# Reviewing a minibinder for 8-oxo-dGTP diphosphatase

The target was an 8-oxo-dGTP diphosphatase from Planctomycetia, a type of enzyme that hydrolyses oxidized guanine nucleotides. Its site combined a charged helix, several strands and loops bearing hydrophobic side chains.

Target sequence: MPNRHEPSPPVHFPPGSPNPRGRRGVVAIILRENHFLVIRRSQFVSAPGLLCFAGGGIEAGESESEALVREMREELALEVLPGERVWQSVTAWGTQLAWWTAEIPAESTPVPNPAEVEEVLWLPASELRIRAGMLPSMPQFLDAWSAGHLKLPISPH

Starting binder: SDLLFAFFLPPPEQFKNAEELRKQMKHFEEKHEERIKLMKENGISDETIERVTKQYNKLMKLFEKFLKEFEKQQQ

Modelled complex:
Amino acid sequence: MPNRHEPSPPVHFPPGSPNPRGRRGVVAIILRENHFLVIRRSQFVSAPGLLCFAGGGIEAGESESEALVREMREELALEVLPGERVWQSVTAWGTQLAWWTAEIPAESTPVPNPAEVEEVLWLPASELRIRAGMLPSMPQFLDAWSAGHLKLPISPH
Amino acid sequence: SDLLFAFFLPPPEQFKNAEELRKQMKHFEEKHEERIKLMKENGISDETIERVTKQYNKLMKLFEKFLKEFEKQQQ
């Protein structure tokens, strides 16, 4: 029996790999005049006070684009038009994130939901690269973008 | 349910005292009321407004529990 050293089905997955039982989420990439829409997380959510892009969990029966639209309405009072799914990542706890571009009307003003969002910032890529206090998914996104693993209508450099 | 935006209660130790908690609750109420007005102006549906108001009410209820705990400890 020693040749049967194949592990039992894992009770957990290695950090940074997909977890088939894990939650799924969407992340909104919104650009206006070469600035990204960035949020500061409220004190009532995990990783409070850190900066990230807006987004959230996909609910049962929702597509990724439907979740994107719902989350932007709830978090920022924005009516978005989903663009393209440009990247995917996995958090340290196995949550699968789908990264989507999204468009907003030029006159739109985000209105943060204070239960989830403390403030909204419009930041260029150069600021994102040097800013402290980012959710870990943010430097991962920036690195992937610089490496050419995803494309946006502006240069990563 | 999602760790990215999992709802997380601040521990009571985050607030120094009942006065600071009441100040925070008042600011949160004012922000919520202003936001509802702006959401309507932006054409956000009544369904979405109801969902975010339920979330707001849940948080206020939890803050009320913290406030009672502060006041109970001072008796």
């Amino acid at each position: 029996m020693p040749n049967r050293h194949e592990p039992s089905p894992p009770v957990h997955f290695p950090p940074g790999s997909p977890n088939p039982r894990g939650r799924r989420g969407v992340v909104a990439i919104i650009l206006r005049e070469n600035h990204f829409l960035v949020i500061r997380r409220s004190q009532f959510v995990s990783a409070p006070g850190l900066l990230c892009f807006a987004g959230g969990g996909i609910e049962a029966g929702e597509s990724e684009s439907e979740a994107l639209v719902r989350e932007m309405r709830e978090e920022l009072a924005l009516e978005v038009l989903p663009g393209e799914r440009v990247w995917q990542s996995v958090t340290a706890w196995g949550t699968q994130l789908a990264w989507w571009t999204a468009e907003i009307p030029a006159e739109s003003t985000p209105v943060p939901n204070p239960a989830e969002v403390e403030e909204v910032l419009w930041l260029p890529a150069s600021e994102l690269r040097i800013r402290a206090g980012m959710l870990p998914s943010m430097p991962q996104f920036l690195d992937a973008w610089s490496a050419g693993h995803l494309k946006l209508p502006i240069s990563p450099h | 349910s999602d760790l990215l935006f999992a709802f997380f209660l601040p521990p009571p130790e985050q607030f120094k005292n009942a006065e600071e908690l009441r100040k925070q609750m008042k600011h949160f109420e004012e922000k919520h009321e202003e936001r509802i007005k702006l959401m309507k102006e932006n054409g956000i549906s009544d369904e979405t407004i109801e969902r975010v108001t339920k979330q707001y009410n849940k948080l206020m209820k939890l803050f009320e529990k913290f406030l009672k705990e502060f006041e109970k400890q001072q008796q």

The binder met this site with an N-terminal loop, two helices and the loop between them. All structures and binding outcomes here were computed, not measured.

## Round 1: F63Y

Binder Phe63, in helix 2, rested against target Phe44. With tyrosine there, computed binding went down sharply. The variant could not be placed reliably, perhaps because the added hydroxyl suited its nonpolar surroundings poorly.

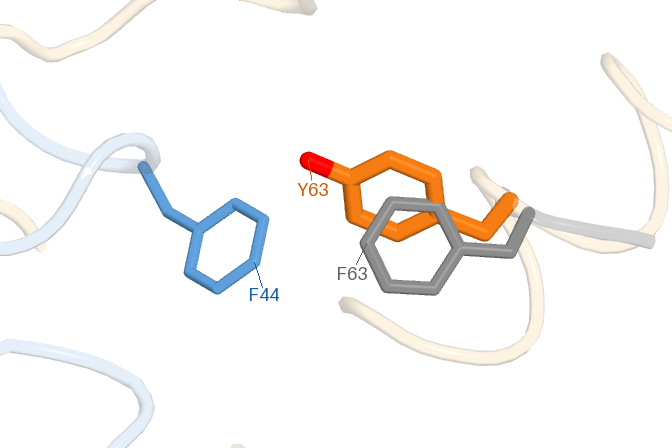
F63Y overlaid on the earlier pose near target Phe44, with the old side chain gray, the new orange and the target blue. Here and below, any dashes link polar atoms that lie close in one sampled model; a bond that most other predictions lack is treated as absent in the text.

## Round 2: F8M

Methionine replaced binder Phe8, an N-terminal loop residue without a consistent target partner. Computed binding stayed about level. Met8 touched target Val45 and Ser46 and made a backbone-to-backbone hydrogen bond with Phe44, to no evident benefit.

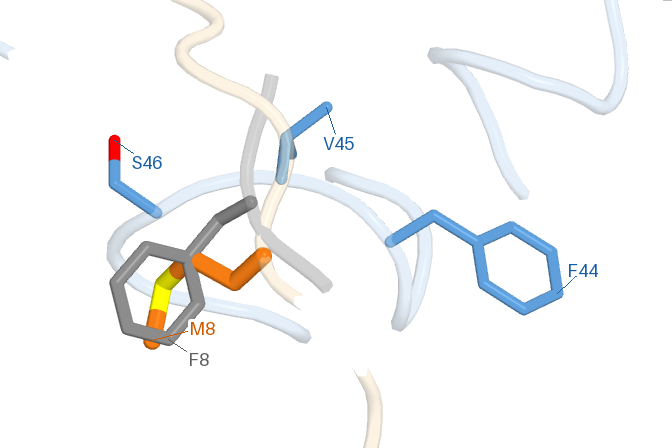
F8M with target Phe44, Val45 and Ser46.

## Round 3: D2E, F5R and R51M

Binder Asp2 grazed target Arg23, Gly57 and Thr95, and binder Phe5 grazed Glu116. Arg51, in binder helix 2, formed salt bridges with target Glu59 and Glu74. Together the substitutions sent computed binding down, leaving no dependable pose. Losing the bridges was a plausible cause, though not an isolated one.

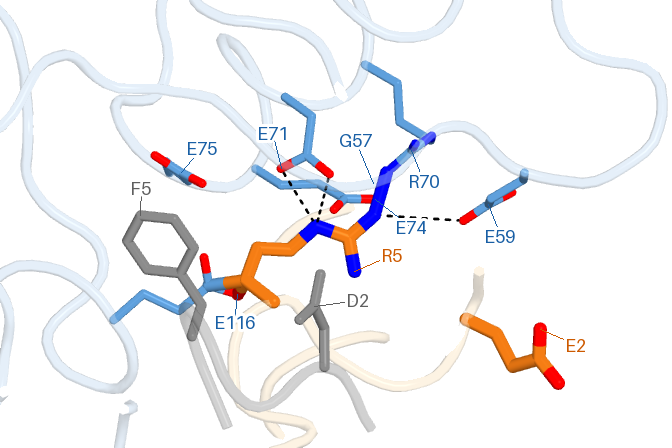
F5R and D2E with target residues including Gly57, Glu71 and Glu116.

## Round 4: R35V

From binder helix 1, Arg35 hydrogen-bonded to the backbone of target Glu74, Glu75, Val111 and Pro112 and lay along Val111 to Asn113. Valine brought computed binding far down. No reliable pose emerged, probably because valine is too short to span the target's helix and loop and has no side-chain hydrogen-bond donor.

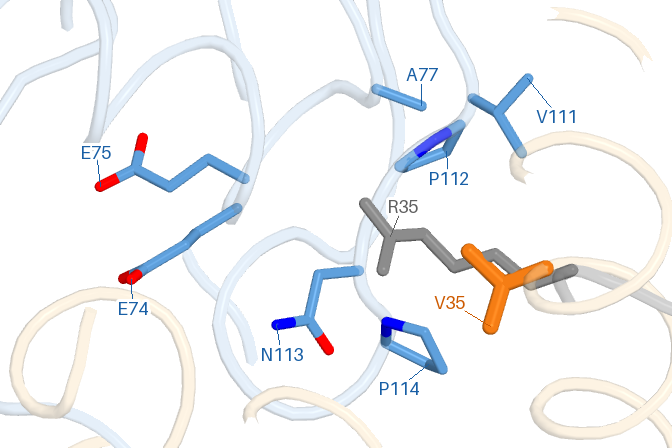
R35V overlaid on the earlier pose, near target Glu74, Glu75, Val111 and Pro112.

## Round 5: A6L

Ala6, in the binder's N-terminal loop, only brushed target Phe44, Val45 and Ser46. Computed binding went down with leucine. Leu6 merely skimmed Phe44, while binder Phe8 gained contact with target Ser46, so the contacts did not explain the loss.

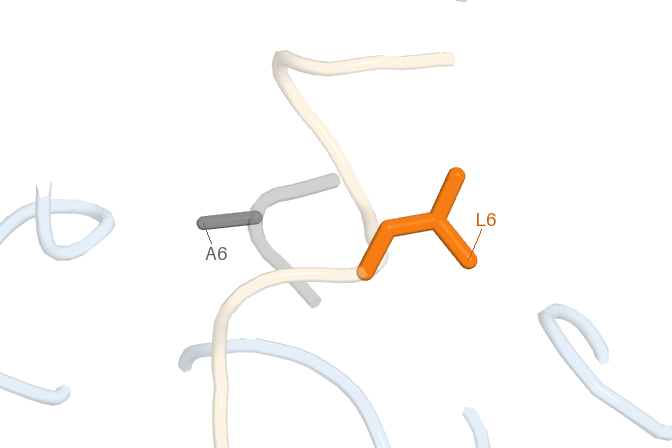
A6L with the old binder overlaid on the new pose and no target residue near enough to draw.

## Round 6: I44L

Between the binder's helices, Ile44 sat against target Ala77 and Glu79. Computed binding went up with leucine, making this variant the running best. In a shifted pose, Leu44 contacted target Arg73 and Ala77, binder Ser1 gained a backbone hydrogen bond to target Glu71, and binder Thr48 left Glu74. Leucine branches farther from the backbone, which may have fitted the end of the target helix better.

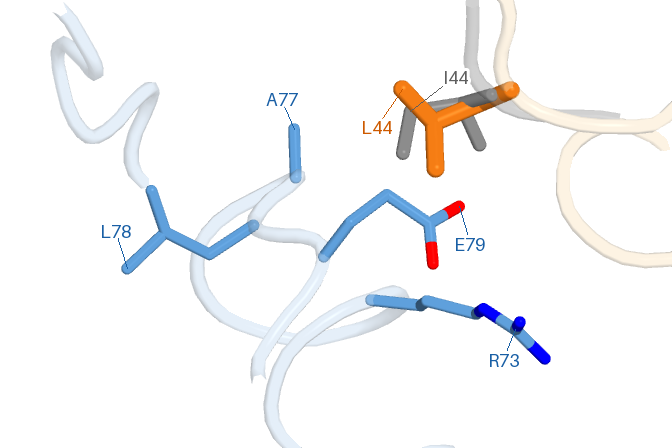
I44L with target Arg73, Ala77, Leu78 and Glu79.

## Round 7: S1K, L38M and R51W

Binder Ser1 bonded to target Glu71, Leu38 in helix 1 touched target Val111, and Arg51 paired with target Glu59 and Glu74. Replacing all three drove computed binding steeply down. The pose became uncertain. Bulky, neutral tryptophan probably suited the glutamates poorly, although the other substitutions may have contributed.

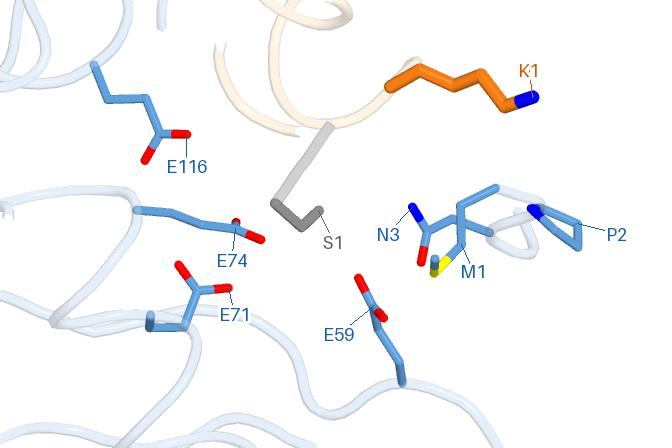
S1K overlaid on the earlier pose, with target residues including Glu59, Glu71 and Glu74.

## Round 8: Q24A

Gln24, in binder helix 1, had no persistent target contact. When it became alanine, computed binding went down. The pose moved: Ala24 met target Phe44, binder Phe5 met Gly56, and binder Gln55 lost its packing against Glu116. The cost may have come from that repositioning.

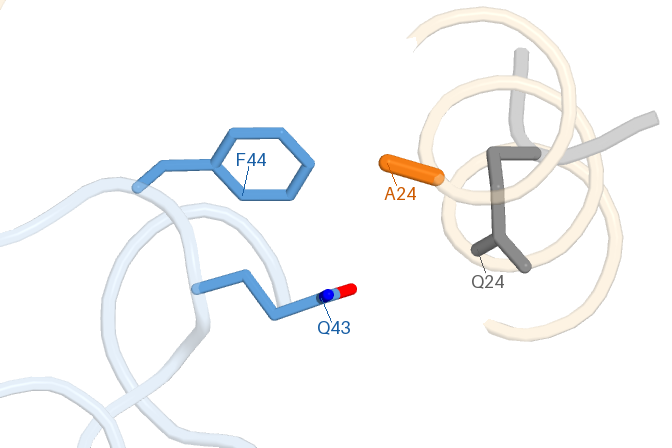
Q24A with target Gln43 and Phe44.

## Round 9: R35Y

Tyrosine replaced binder Arg35, which linked the target's backbone at Glu74 and Glu75 to that at Val111 and Pro112. Computed binding went up, and R35Y joined I44L in the running best. Tyr35 hydrogen-bonded to the backbone of target Glu74, Leu76 and Ala77 and lay against Ala77 and Val111 through Pro114. Binder Phe7 and Phe8 gained contacts, though Ser1 lost its bond. Unlike valine, tyrosine apparently kept the necessary reach and hydrogen bonding while adding a broad packing face.

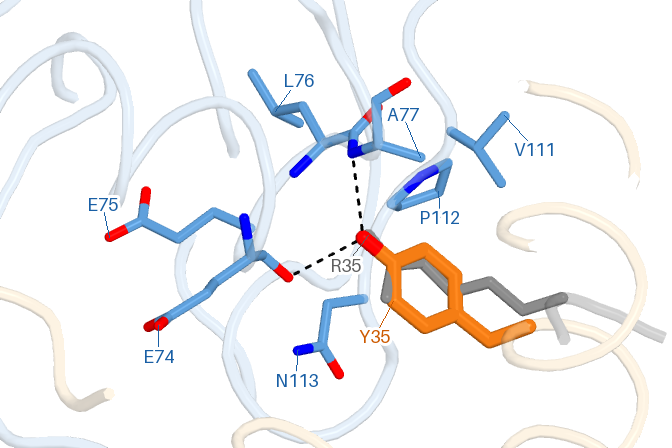
R35Y with target Glu74 to Ala77 and Val111 to Asn113.

## Round 10: R51Q

Binder Arg51 bridged target Glu59 and Glu74 but also sat near the positively charged Arg70. Neutral glutamine took computed binding down. The pose shifted and Gln51 found no lasting partner, suggesting that the salt bridges had outweighed any repulsion.

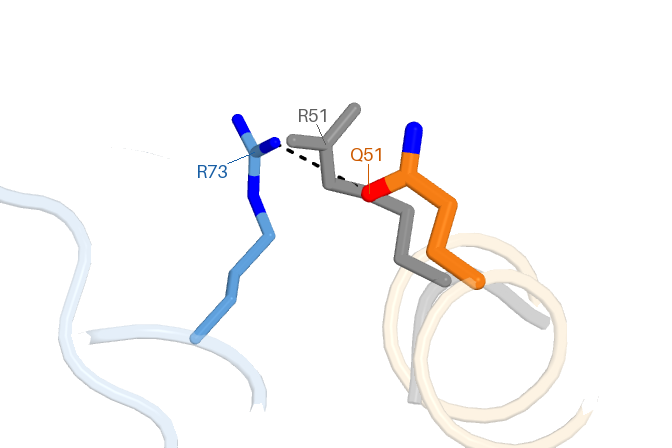
R51Q near target Arg73, with the old binder overlaid on the new pose.

## Round 11: N42H

Asn42, in binder helix 1, hydrogen-bonded to the backbone of target Ala77. Histidine left computed binding essentially unchanged. It made the same bond, so either donor seemed adequate, and the running best kept asparagine.

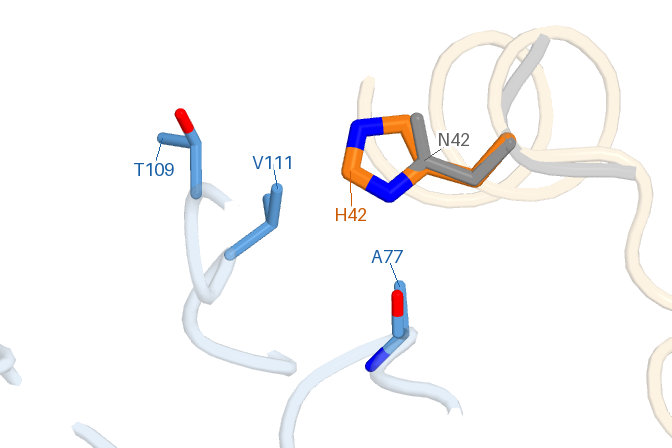
N42H with target Ala77, Thr109 and Val111.

## Round 12: F5Y

Binder Phe5 made only glancing contact with target Arg23. Computed binding hardly moved with tyrosine. Tyr5 had no stable target contact, presumably leaving its hydroxyl little to contribute, and the variant was set aside.

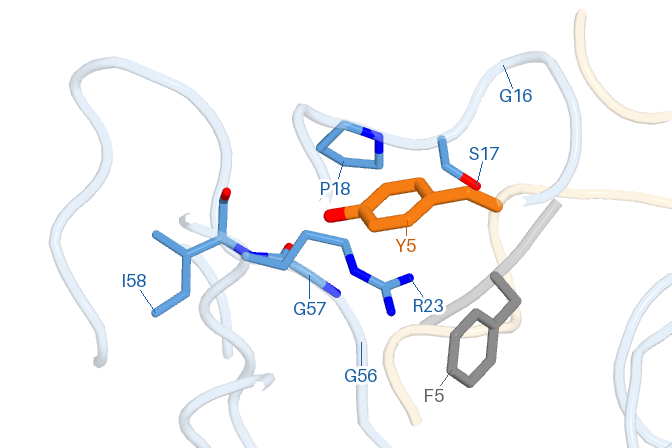
F5Y with target residues including Arg23, Gly56 and Gly57.

## Round 13: S1V, L9V and F28I

Binder Ser1 now lacked a regular partner, loop residue Leu9 touched target Phe44, and Phe28 in helix 1 covered target Phe44, Pro114 and Ala115. Computed binding held about steady, and nothing was carried forward.

In the altered pose, Val1 brushed target Trp93 and Leu135, while Val9 bonded backbone to backbone with Phe44 and touched Val45 and Ser46. Ile28 kept only Phe44. New backbone bonds from the binder's loop to target Ser46 may have offset the lost packing.

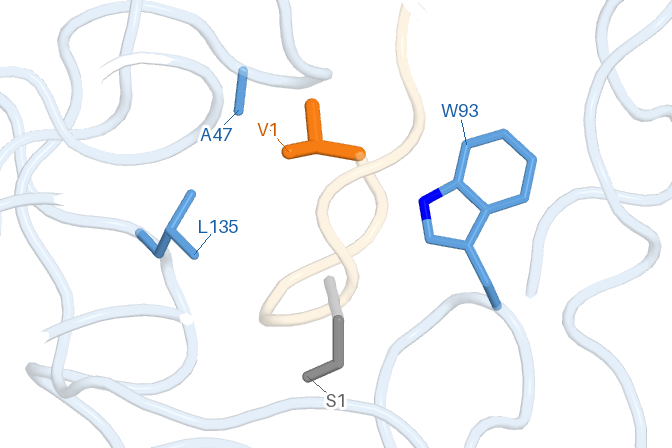
S1V near target Ala47, Trp93 and Leu135, with the old binder overlaid on the new pose.

## Round 14: L4F, F8R and L44F

Binder Leu4 touched target Gly56, and Leu44 touched target Arg73 and Ala77. Binder Phe8 lay on target Val45 and Ser46, with a backbone bond to Phe44. Neither computed binding nor the running best changed appreciably.

Phe4 retained Gly56, and the binder's new Phe44 added target Glu79. Arg8 lost the packing but kept the backbone bond, which seemed indifferent to the side chain. Small gains and losses may have cancelled, and none of the substitutions was kept.

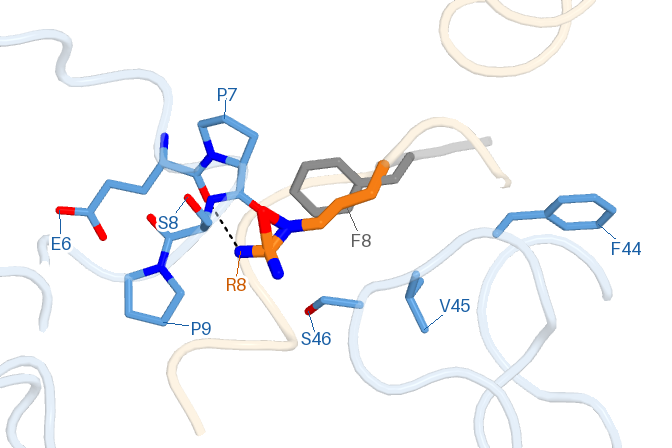
F8R with target residues including Phe44, Val45 and Ser46.

## Round 15: F5Y, F28L and F63L

Binder Phe5 grazed target Arg23, while binder Phe28 and Phe63 both pressed on target Phe44, the former also on Pro114 and Ala115. Computed binding went up, and all three substitutions entered the running best.

The leucines preserved those contacts, but the pose shifted. Tyr5 settled against target Val27, Cys52, Leu97 and Leu135 and hydrogen-bonded to the Phe53 backbone. Binder Leu3 reached target Val45 and binder Leu4 reached Ile39 and Arg41, as binder Phe7 lost contacts. Since F5Y alone had been neutral, the smaller leucines may have let the N-terminal loop reseat, but no single substitution could be credited.

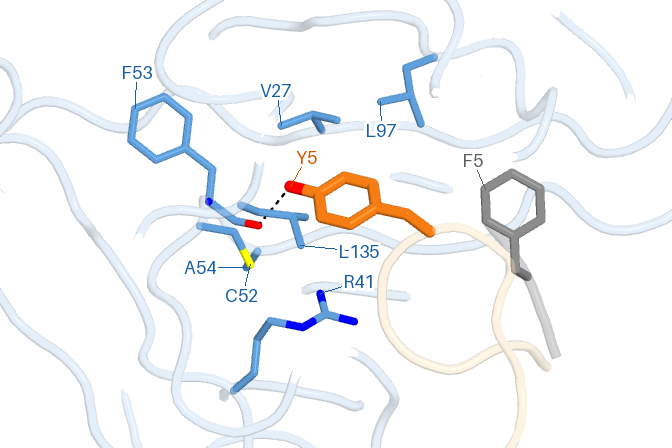
F5Y near target Val27, Cys52, Phe53, Leu97 and Leu135, with the old binder overlaid on the new pose.

## Round 16: L3Y, Y35V and R51D

Binder Leu3 contacted target Val45 and Glu116, Tyr35 spanned the target's helix and Val111 loop, and Arg51 held its salt bridges. Computed binding went down by a wide margin.

In a displaced pose, Tyr3 touched target Leu135, Val35 kept only Pro114, and Asp51 lay against Arg73. Binder Tyr5 also lost its hydrogen bond. Shortening position 35 and reversing the charge at 51 probably both hurt, in line with rounds 4 and 10.

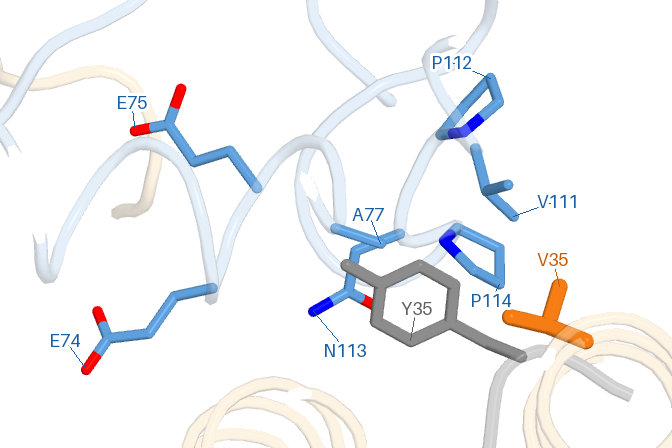
Y35V with target Glu74, Glu75, Ala77 and Val111 to Pro114.

## Round 17: L4M, A6M and K31R

Binder Leu4 nestled among target Ile39, Arg41, Glu75 and Glu116, with a backbone bond to Arg41. Binder Ala6 skimmed target Arg23 and Thr95, and Lys31 in helix 1 touched target Pro114. Computed binding was much the same, so the running best stood.

Met4 moved to target Val45 and Ser46, Met6 found no regular partner, and binder Tyr5 lost its hydrogen bond. Arg31 added a salt bridge to target Glu118 and a bond to its backbone, possibly compensating.

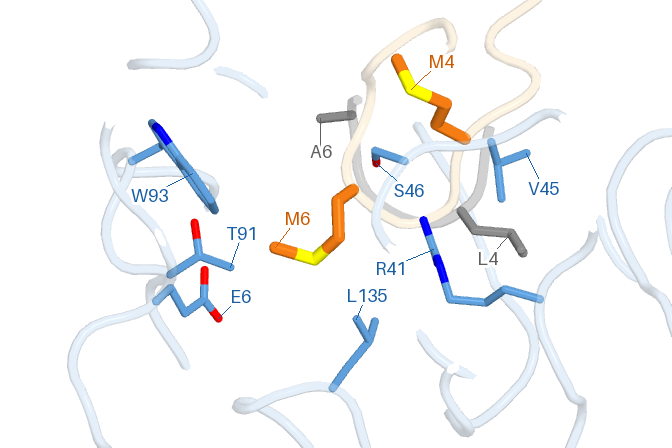
L4M and A6M with target residues including Arg41, Val45 and Ser46.

## Round 18: L4K, L44W and R51Q

Binder Leu4 lay by target Ile39 and Arg41, Leu44 by target Arg73 and Ala77, and Arg51 by the two glutamates. With these substitutions, computed binding went down.

The pose changed, Lys4 had no settled contact, and Gln51 only brushed target Glu74, although Trp44 added target Leu78 and Glu79. R51Q had been costly alone and probably contributed again, perhaps alongside the lost packing at position 4.

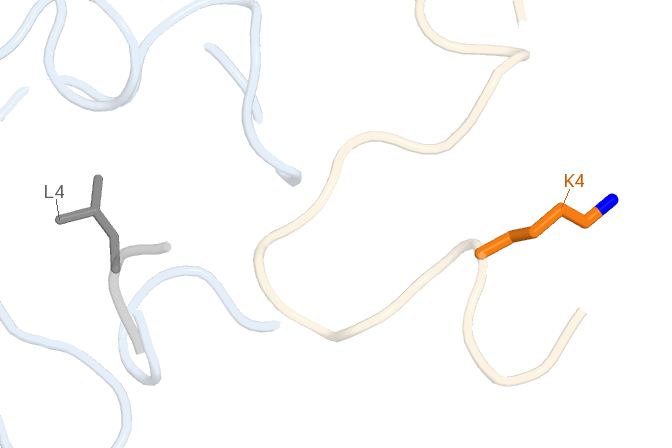
L4K with the old binder overlaid on the new pose and no target residue within drawing range.

## The design with F5Y, F28L, R35Y, I44L and F63L

The overall best came from round 15. Its computed binding was far above that of the start, and its interface was predicted with confidence.

Final binder: SDLLYAFFLPPPEQFKNAEELRKQMKHLEEKHEEYIKLMKENGLSDETIERVTKQYNKLMKLLEKFLKEFEKQQQ

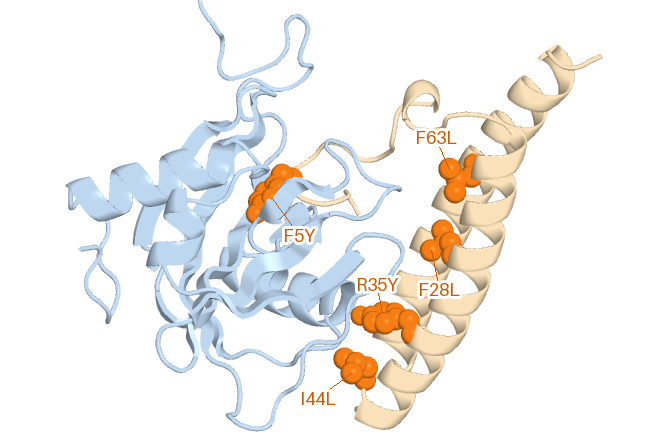
The final complex, with the target pale blue, the binder pale orange and side chains that differ from the start as orange spheres.

## What this target wants from a binder

The predictions favored a long hydrogen-bond donor at binder position 35, with tyrosine ahead of arginine, and arginine at 51 facing target Glu59 and Glu74. Leucine was preferred to isoleucine at 44, beside target Arg73 and Ala77. Nonpolar side chains at 28, 59 and 63, all leucines in the best design, surrounded target Phe44. In that setting, Tyr5 reached a hydrophobic patch around target Val27 and Leu97, with Leu3 and Leu4 extending the interface.

The predictions argued against valine at 35, removing the positive charge at 51, and tyrosine at 63. A6L and Q24A also lowered computed binding, so positions with little target contact were not necessarily free to change.